# Side-chain changes in a minibinder against a SnoaL-like domain-containing protein

Target, a SnoaL-like domain-containing protein: MLGLVLSTSPQRGPRVSLALEDRLAITELVSLHGHLVDDGCLDRLEELFTADVVYDLTDFGQEPLHGVAAIREAAWELGAANPVAHHVTNVVVTASADGQVHVRSKGLGIKADGSCGSVSYDDTVVRTADGWRISHRKLSPRRTPLSGKTKPA

Starting minibinder: MSMKEKIKQLIREIYEEYEENPMDDIEDIRKMVERMLEEFAKKHGLTEDEVEELRNSPGYRSIVDLLYYGF

Predicted complex (target, then binder):
């Protein structure tokens, strides 16, 4: 007579650390940005951003864009001036003790004439019913080697 | 010409000016962009409300990042 009973229990509440599967999903999320924009799939930006995302351009001296619809409209208004390619690299995911998830990455934009520019992305990402989404993205230009730091005294 | 068309025209003029006179410094790009908005406003006789509409357009608010990096 076999009396073996297998049981499962619900996972206890949220954990401080970020699961490996979530780290992979977040890494793909920020990489997907370059693919969607470069392919002109602006109708799919809700796969990247929350509806109320803040796109913080203040390091360029301009007011933030509020909402994914504004990001989409910016891309349409910019039209042929958009770069031909966005490359997102150097992705580092950090989960803090309070459960916030941050992502640092680099953006390299390639223009039609072959020139390029570089930024750092500082993203806050949130879990939604449909997966991970960027809720806040700050872009910072890379202007000064070592960010101006010199050897400590 | 509608305000939507004016926004796109302003952005095109800024991009064309940058292509002819490239610059690497964000402060210089920002000054050029602001100057061109002011010149465009005078050229087209825009009211203060219309100028505010241009300033708040998503494309105008991303043009410095676009010129520097690519948005």
């Amino acid at each position: 007579m076999l009396g073996l009973v297998l049981s499962t229990s619900p996972q206890r509440g949220p954990r401080v650390s970020l699961a490996l599967e979530d780290r992979l999903a977040i890494t793909e999320l920020v990489s997907l940005h370059g693919h969607l924009v470069d392919d002109g799939c602006l109708d799919r930006l809700e796969e990247l951003f929350t509806a109320d995302v803040v796109y913080d351009l203040t390091d360029f001296g301009q007011e933030p864009l509020h909402g994914v619809a504004a990001i989409r409209e910016a891309a349409w208004e910019l039209g042929a001036a958009n770069p031909v390619a966005h490359h997102v690299t150097n992705v580092v995911v950090t989960a803090s003790a309070d459960g916030q998830v941050h992502v640092r990455s680099k953006g390299l934009g390639i223009k039609a004439d072959g020139s390029c520019g570089s930024v750092s992305y500082d993203d806050t990402v949130v879990r939604t019913a449909d997966g991970w989404r960027i809720s806040h993205r700050k872009l910072s230009p890379r202007r000064t080697p070592l960010s101006g730091k010199t050897k400590p005294a | 010409m509608s305000m939507k068309e004016k926004i796109k025209q302003l952005i095109r003029e800024i991009y064309e000016e940058y292509e002819e006179n490239p610059m690497d410094d964000i402060e210089d790009i920002r000054k050029m962009v602001e100057r061109m908005l002011e010149e465009f406003a005078k050229k087209h006789g825009l009211t203060e409300d219309e100028v505010e509409e241009l300033r708040n357009s998503p494309g105008y608010r991303s043009i410095v990042d676009l010129l520097y990096y690519g948005f």

The structures and binding effects described here, however plausible, were computed and not measured.

## Helix 1, helix 4 and the C-terminal tail

Step 1. With K8L/Y15H, the design ranked above the starting sequence in predicted binding and became the incumbent. In binder helix 1, K8 had made no stable contact, whereas L8 lay against target E77. H15 met target A81, as the tyrosine had, and binder I26 lost contact with target R143. The added leucine packing may have helped, but neither change was tested alone.

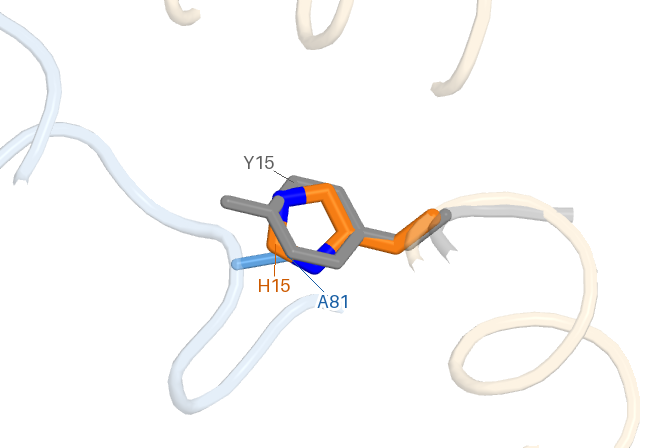
Y15H beside target A81, with the old side chain in gray, the new one in orange and the target in blue. Only one of the repeated predictions is pictured each time, with dashes for its possible hydrogen bonds; only those that persist from model to model count as bonds in the text.

Step 2. Y68F/F71Y was predicted to strongly disfavor complex formation, and the variant could not be placed reliably on the target. In the incumbent, binder Y68 hydrogen-bonded to the backbone of target R142, and binder F71 sat among target Y55, L65, I71, A74, A75 and L78. Removing a bonded hydroxyl or adding one to a largely nonpolar pocket could each have been costly.

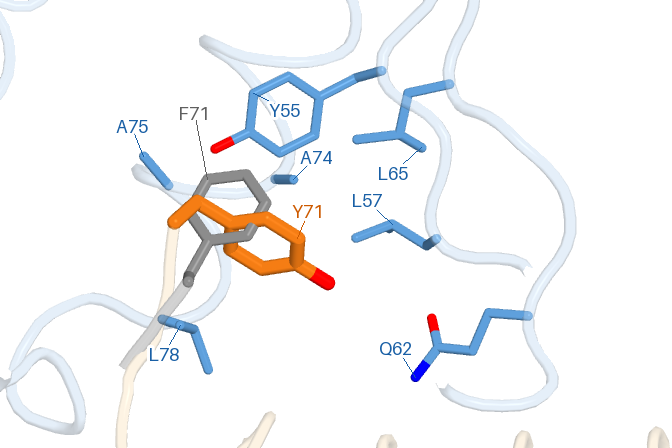
F71Y among target Y55, L65, A74, A75 and L78.

Step 3. Taken as a pair, E27D/D65V appeared to favor binding in the model and was carried forward. Binder position 27 had no lasting target contact in either form. V65 lay against target L57 and F60, as the aspartate had, so the likelier explanation was the removal of a charge from a hydrophobic surface. Binder Y68 also gained contact with target V119, although the tail lost contacts with target H86 and A75.

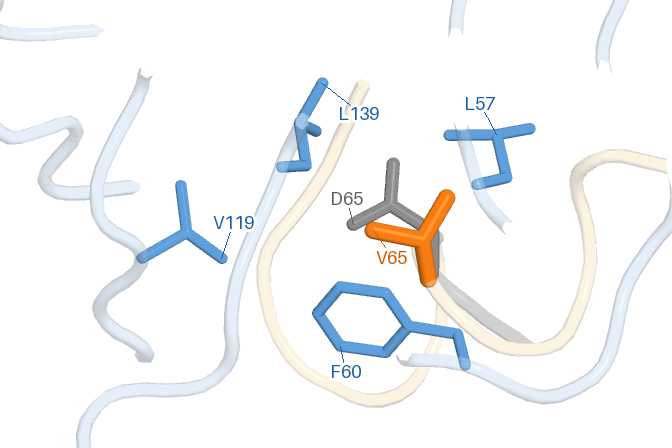
D65V with target L57, F60, V119 and L139.

Step 4. Versus the incumbent, I63A/V65I was predicted to be a much weaker binder. Binder I63 had only grazed target Q62 and L78, and A63 made a backbone hydrogen bond to that glutamine. I65 kept the valine's partners and added target L139. These gains did not explain the result; crowding at position 65 or lost bulk at position 63 was possible.

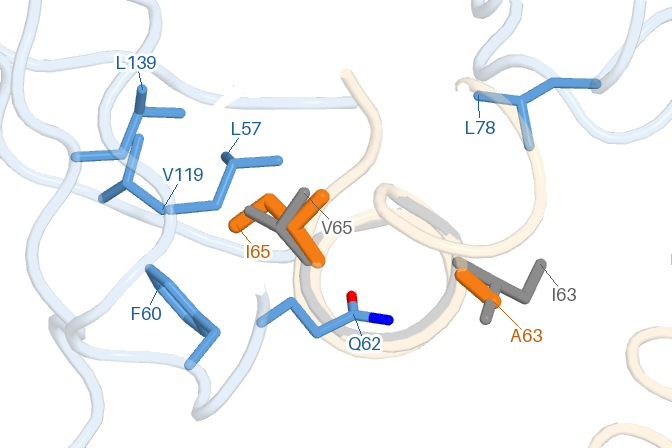
I63A/V65I with target L57, F60, Q62, L78 and L139.

## The approach to helix 4 and the loop contacts

Step 5. With D24W/P58I, the binder fell far below the incumbent in predicted binding. Binder D24 had formed a salt bridge with target R143, which the tryptophan hardly reached. I58 retained the proline's contacts with target A70, E73 and A74, but binder I7, I11 and L66 lost packing against target E77, L78 and A81, respectively. Both the missing charge pair and a looser fit along the target helix may have contributed.

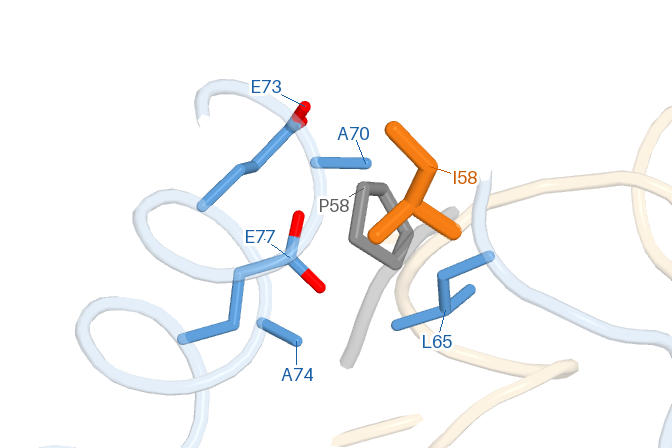
P58I beside target A70, E73, A74 and E77.

Step 6. S57H/P58L strongly disfavored complex formation in the calculations, which gave no dependable bound arrangement. Binder S57 had lightly touched target E77, while P58 had rested on target A70, E73 and A74. Proline often suits the start of a helix and may have set the geometry of helix 4, although both of its replacements came with a second change.

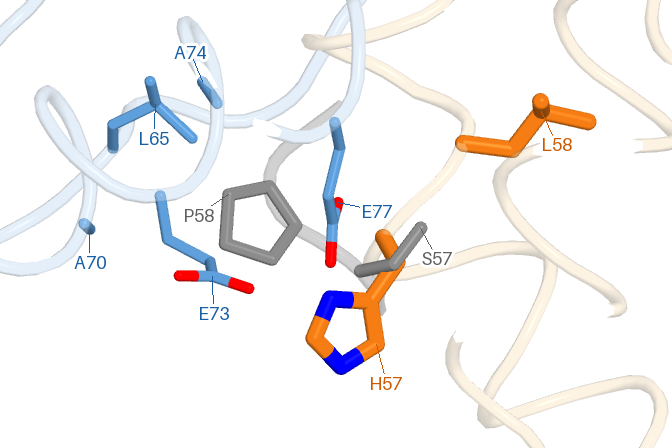
S57H/P58L laid onto the incumbent's pose, near target A70, E73, A74 and E77.

Step 7. Taken together, Y60K/Y69N appeared to disfavor modelled binding. Binder Y69 had lain across the target strands at G107–G109, G117–V119, Y121 and L139, hydrogen-bonding to Y121. N69 instead touched target F60, V119 and P141 and bonded to the backbones of S118 and R142. Binder positions 60, 61 and 64 also lost their backbone hydrogen bonds to target Q62, so the cost could have arisen at either site.

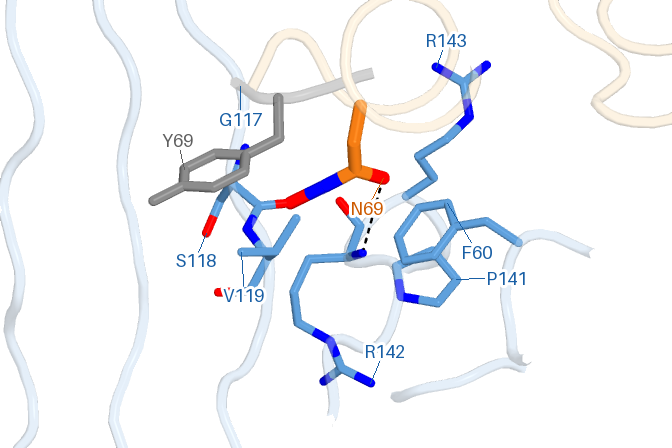
Y69N with target F60, S118, V119, P141 and R142.

## The target loop around F60 and Q62

Step 8. Versus the incumbent, R30H was predicted to be about as good a binder, and it was not retained. On binder helix 2, histidine preserved the arginine's packing against target G61 and added a hydrogen bond to the backbone of target F60. Such a bond may do little more than replace one made to water.

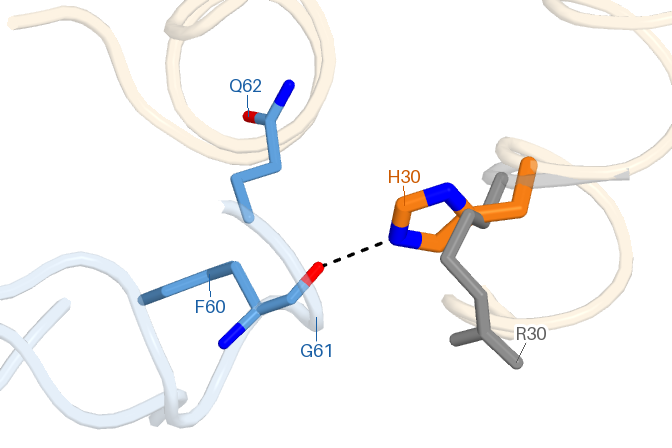
R30H beside target F60, G61 and Q62.

Step 9. With I26N alone, predicted binding dropped far below that of the incumbent. Binder I26, in helix 2, had packed against target F60 and P141, whereas asparagine merely brushed target D59. The backbone hydrogen bonds from binder Y60, R61 and V64 to target Q62 also disappeared. A polar amide was presumably a poor substitute for a branched hydrocarbon against these nonpolar rings.

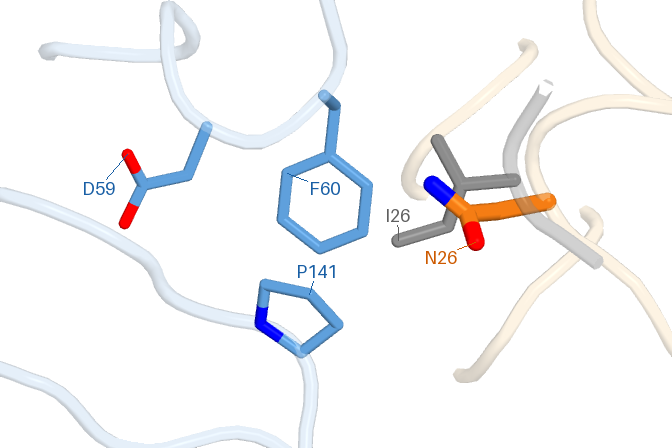
I26N with target D59, F60 and P141.

Step 10. I7M/R61D was expected to disfavor complex formation. Binder M7 met target E77 just as isoleucine had. Binder R61 had packed against target L65 and hydrogen-bonded to target Q62 and the P64 backbone, but aspartate made only glancing contacts. The shorter side chain, carrying a negative charge near target E63, was the more plausible cause.

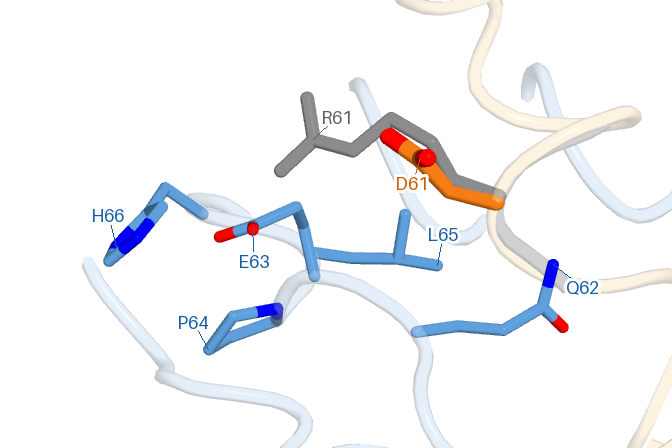
R61D beside target Q62, E63, P64 and L65.

## Helix 4 and the tail against the target loop and strands

Step 11. In combination, V65I/Y69R appeared to disfavor binding in the model. Binder I65 again reached target L139. R69 kept much of the tyrosine's strand contact and its hydrogen bond to target Y121, but no longer packed against target G107, Y121 or L139. Binder D24 and Y68 also lost their polar links to target R143. Since V65I had already appeared in an unfavorable pair, the loss could not be assigned to arginine alone.

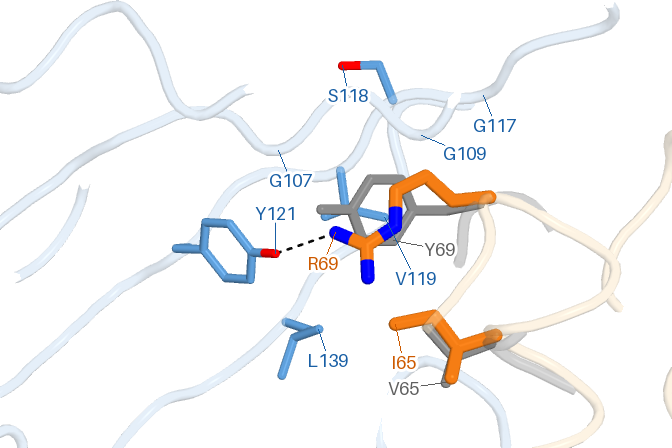
V65I/Y69R with target G109, S118, V119, Y121 and L139.

Step 12. Versus the incumbent, I63Q/V65F was computed to be a far weaker binder, and its position on the target was uncertain. Binder V65 had fitted against target L57 and F60, where a phenyl ring may have been too large. A polar glutamine in place of binder I63, near target L78, could also have contributed.

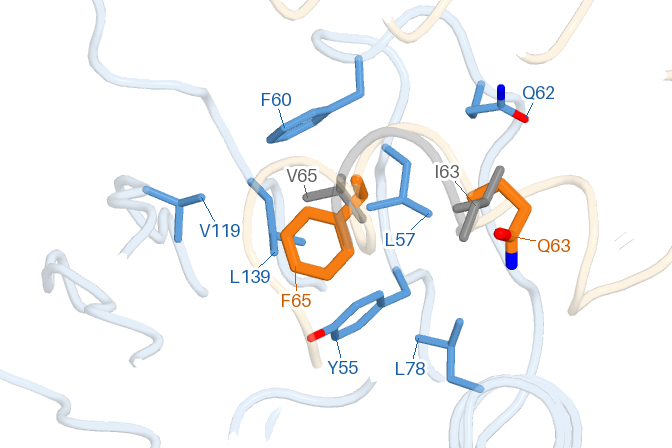
I63Q/V65F with target Y55, L57, F60, Q62 and L78.

Step 13. With R61L/Y69A, the binder ranked alongside the incumbent in predicted binding and did not replace it. L61 kept the backbone bond to target Q62 and the packing against target L65. A69 gave up the tyrosine's broad strand contact, instead touching target F60 and forming a backbone-to-backbone bond with target S118. Binder I63, L66 and F71 gained contacts with target L78, P83 and H33, respectively. Either the tyrosine mattered less than its footprint suggested, or L61 and the new contacts offset its loss.

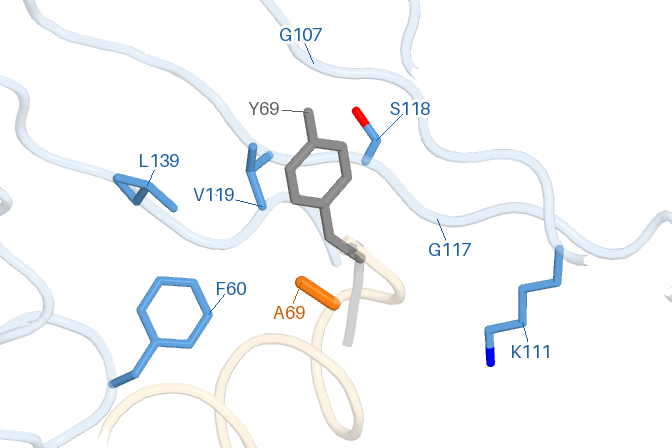
Y69A with target F60, G117, S118, V119 and L139.

Step 14. L8Y/V64L was predicted to strongly disfavor complex formation. Binder Y8 still lay against target E77, and L64 kept its contacts with target Q62 while adding F60. Farther along the binder, Y68 and F71 lost backbone hydrogen bonds to target R143 and Y55, respectively. The larger side chains may have shifted the C-terminal end, but their own contacts did not account for so large a decline.

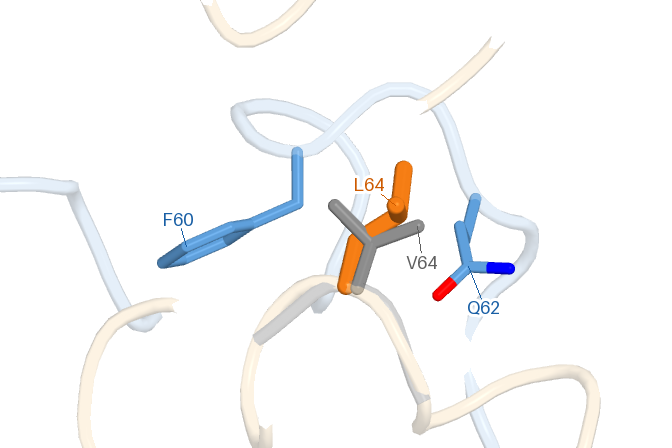
V64L beside target F60 and Q62.

## The middle of helix 4 and the loop facing target R143

Step 15. Taken on its own, S62M appeared to disfavor predicted binding. Binder S62 had sat loosely among target L57, Q62, L65, A74 and L78, and methionine packed against target Y55, L57, L65 and A74. However, binder Y60 and R61 lost their backbone bonds to target Q62, and binder D24 lost its salt bridge to target R143. Filling this space may have displaced the binder from more useful interactions.

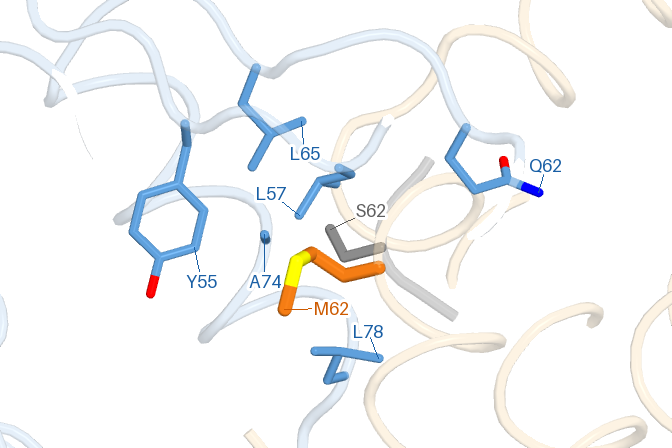
S62M among target Y55, L57, L65, A74 and L78.

Step 16. Versus the incumbent, D24L was modelled as the weaker binder. This binder loop position had formed a salt bridge with target R143, whereas leucine offered only a backbone hydrogen bond. With no other change present, the result suggested that the charge pair was useful, consistent with the D24W-containing variant.

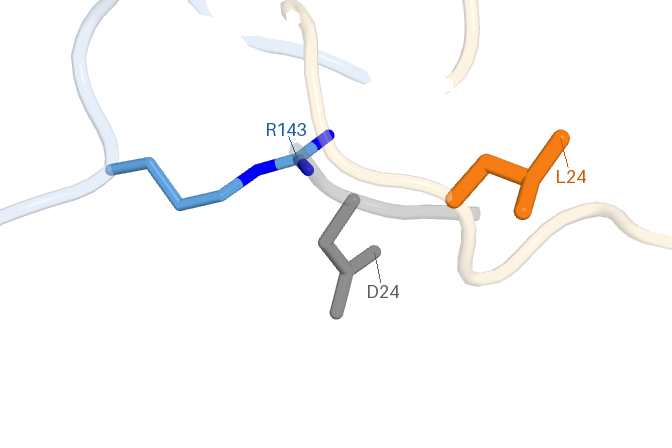
D24L beside target R143.

Step 17. With K4R/L66F, the design ranked below the incumbent in predicted binding. Binder K4 had lacked a persistent partner, while R4 formed salt bridges with target E73 and E77. F66 kept the leucine's contacts with target L78 and A81 and added N82, but binder F71 lost contact with target L78. The new ring may have disturbed the seating of the tail, although its effect was not separated from that of K4R.

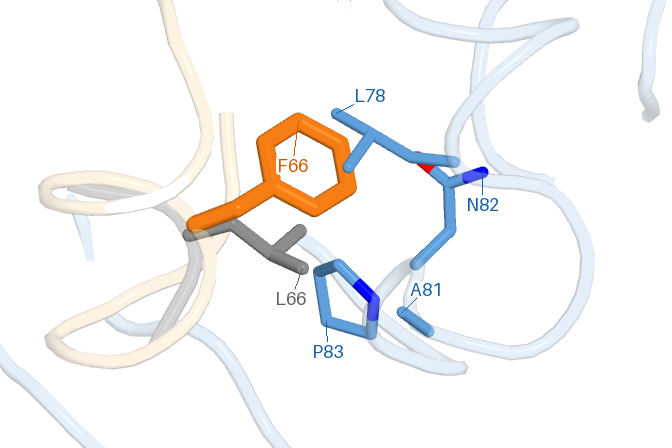
L66F with target L78, A81, N82 and P83.

Step 18. L66A was predicted to favor complex formation and was retained. Alanine stayed against target L78, gave up A81 and made a backbone hydrogen bond to target K111. Binder H15 gained contact with target A80, and binder I63 with target L78. The smaller side chain probably let its neighbors settle closer, an interpretation that also fitted the result with phenylalanine.

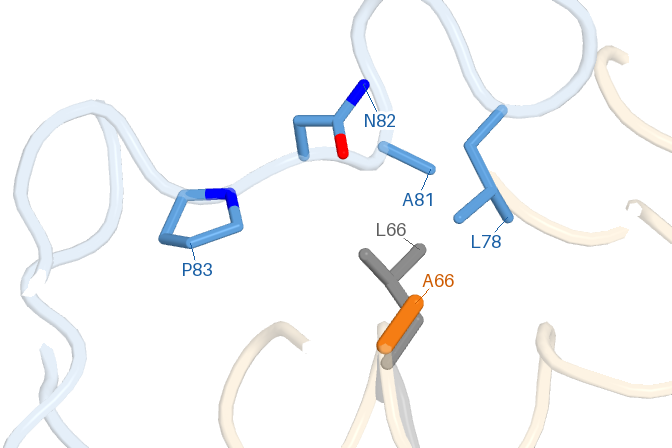
L66A with target L78, A81, N82 and P83.

## The interface as a whole

The best design carried K8L/Y15H/E27D/D65V/L66A. It ranked far above the starting minibinder in predicted binding, and its interface was modelled with confidence.

Final sequence: MSMKEKILQLIREIHEEYEENPMDDIDDIRKMVERMLEEFAKKHGLTEDEVEELRNSPGYRSIVVALYYGF

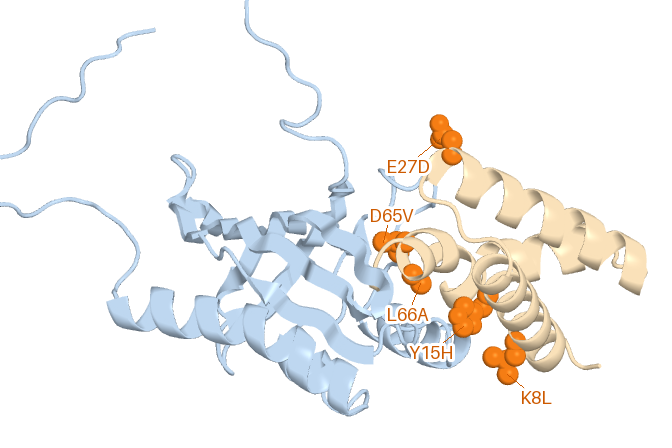
The whole final complex, with the target in pale blue, the binder in pale orange and side chains that differ from the start as orange spheres.

The predictions favored a binder that covered the target's nonpolar patches without crowding them. Single changes gave the clearest evidence, supporting hydrophobic I26 against target F60 and P141, acidic D24 opposite target R143, and small side chains at binder positions 62 and 66. Position 30 accepted arginine or histidine.

Paired changes gave more tentative support to binder V65 against target L57 and F60, L8 and H15 along target E77–A81, and P58 at the start of helix 4. They also favored keeping binder I63 and V64, Y68 with its bond to the target R142 backbone, and F71 in its nonpolar pocket. Arginine or leucine at binder position 61 could reach target L65, and Y69, despite its broad contact, was replaceable by alanine when R61L accompanied it.

The predictions argued against a polar residue at binder position 26, loss of the acid at 24 and extra bulk at 62. Less certainly, they disfavored an acid at 61 or 65, anything larger than valine at 64 or 65, and an aromatic ring at 66. Along this face of helix 4, they favored compact side chains even where larger ones made additional contacts.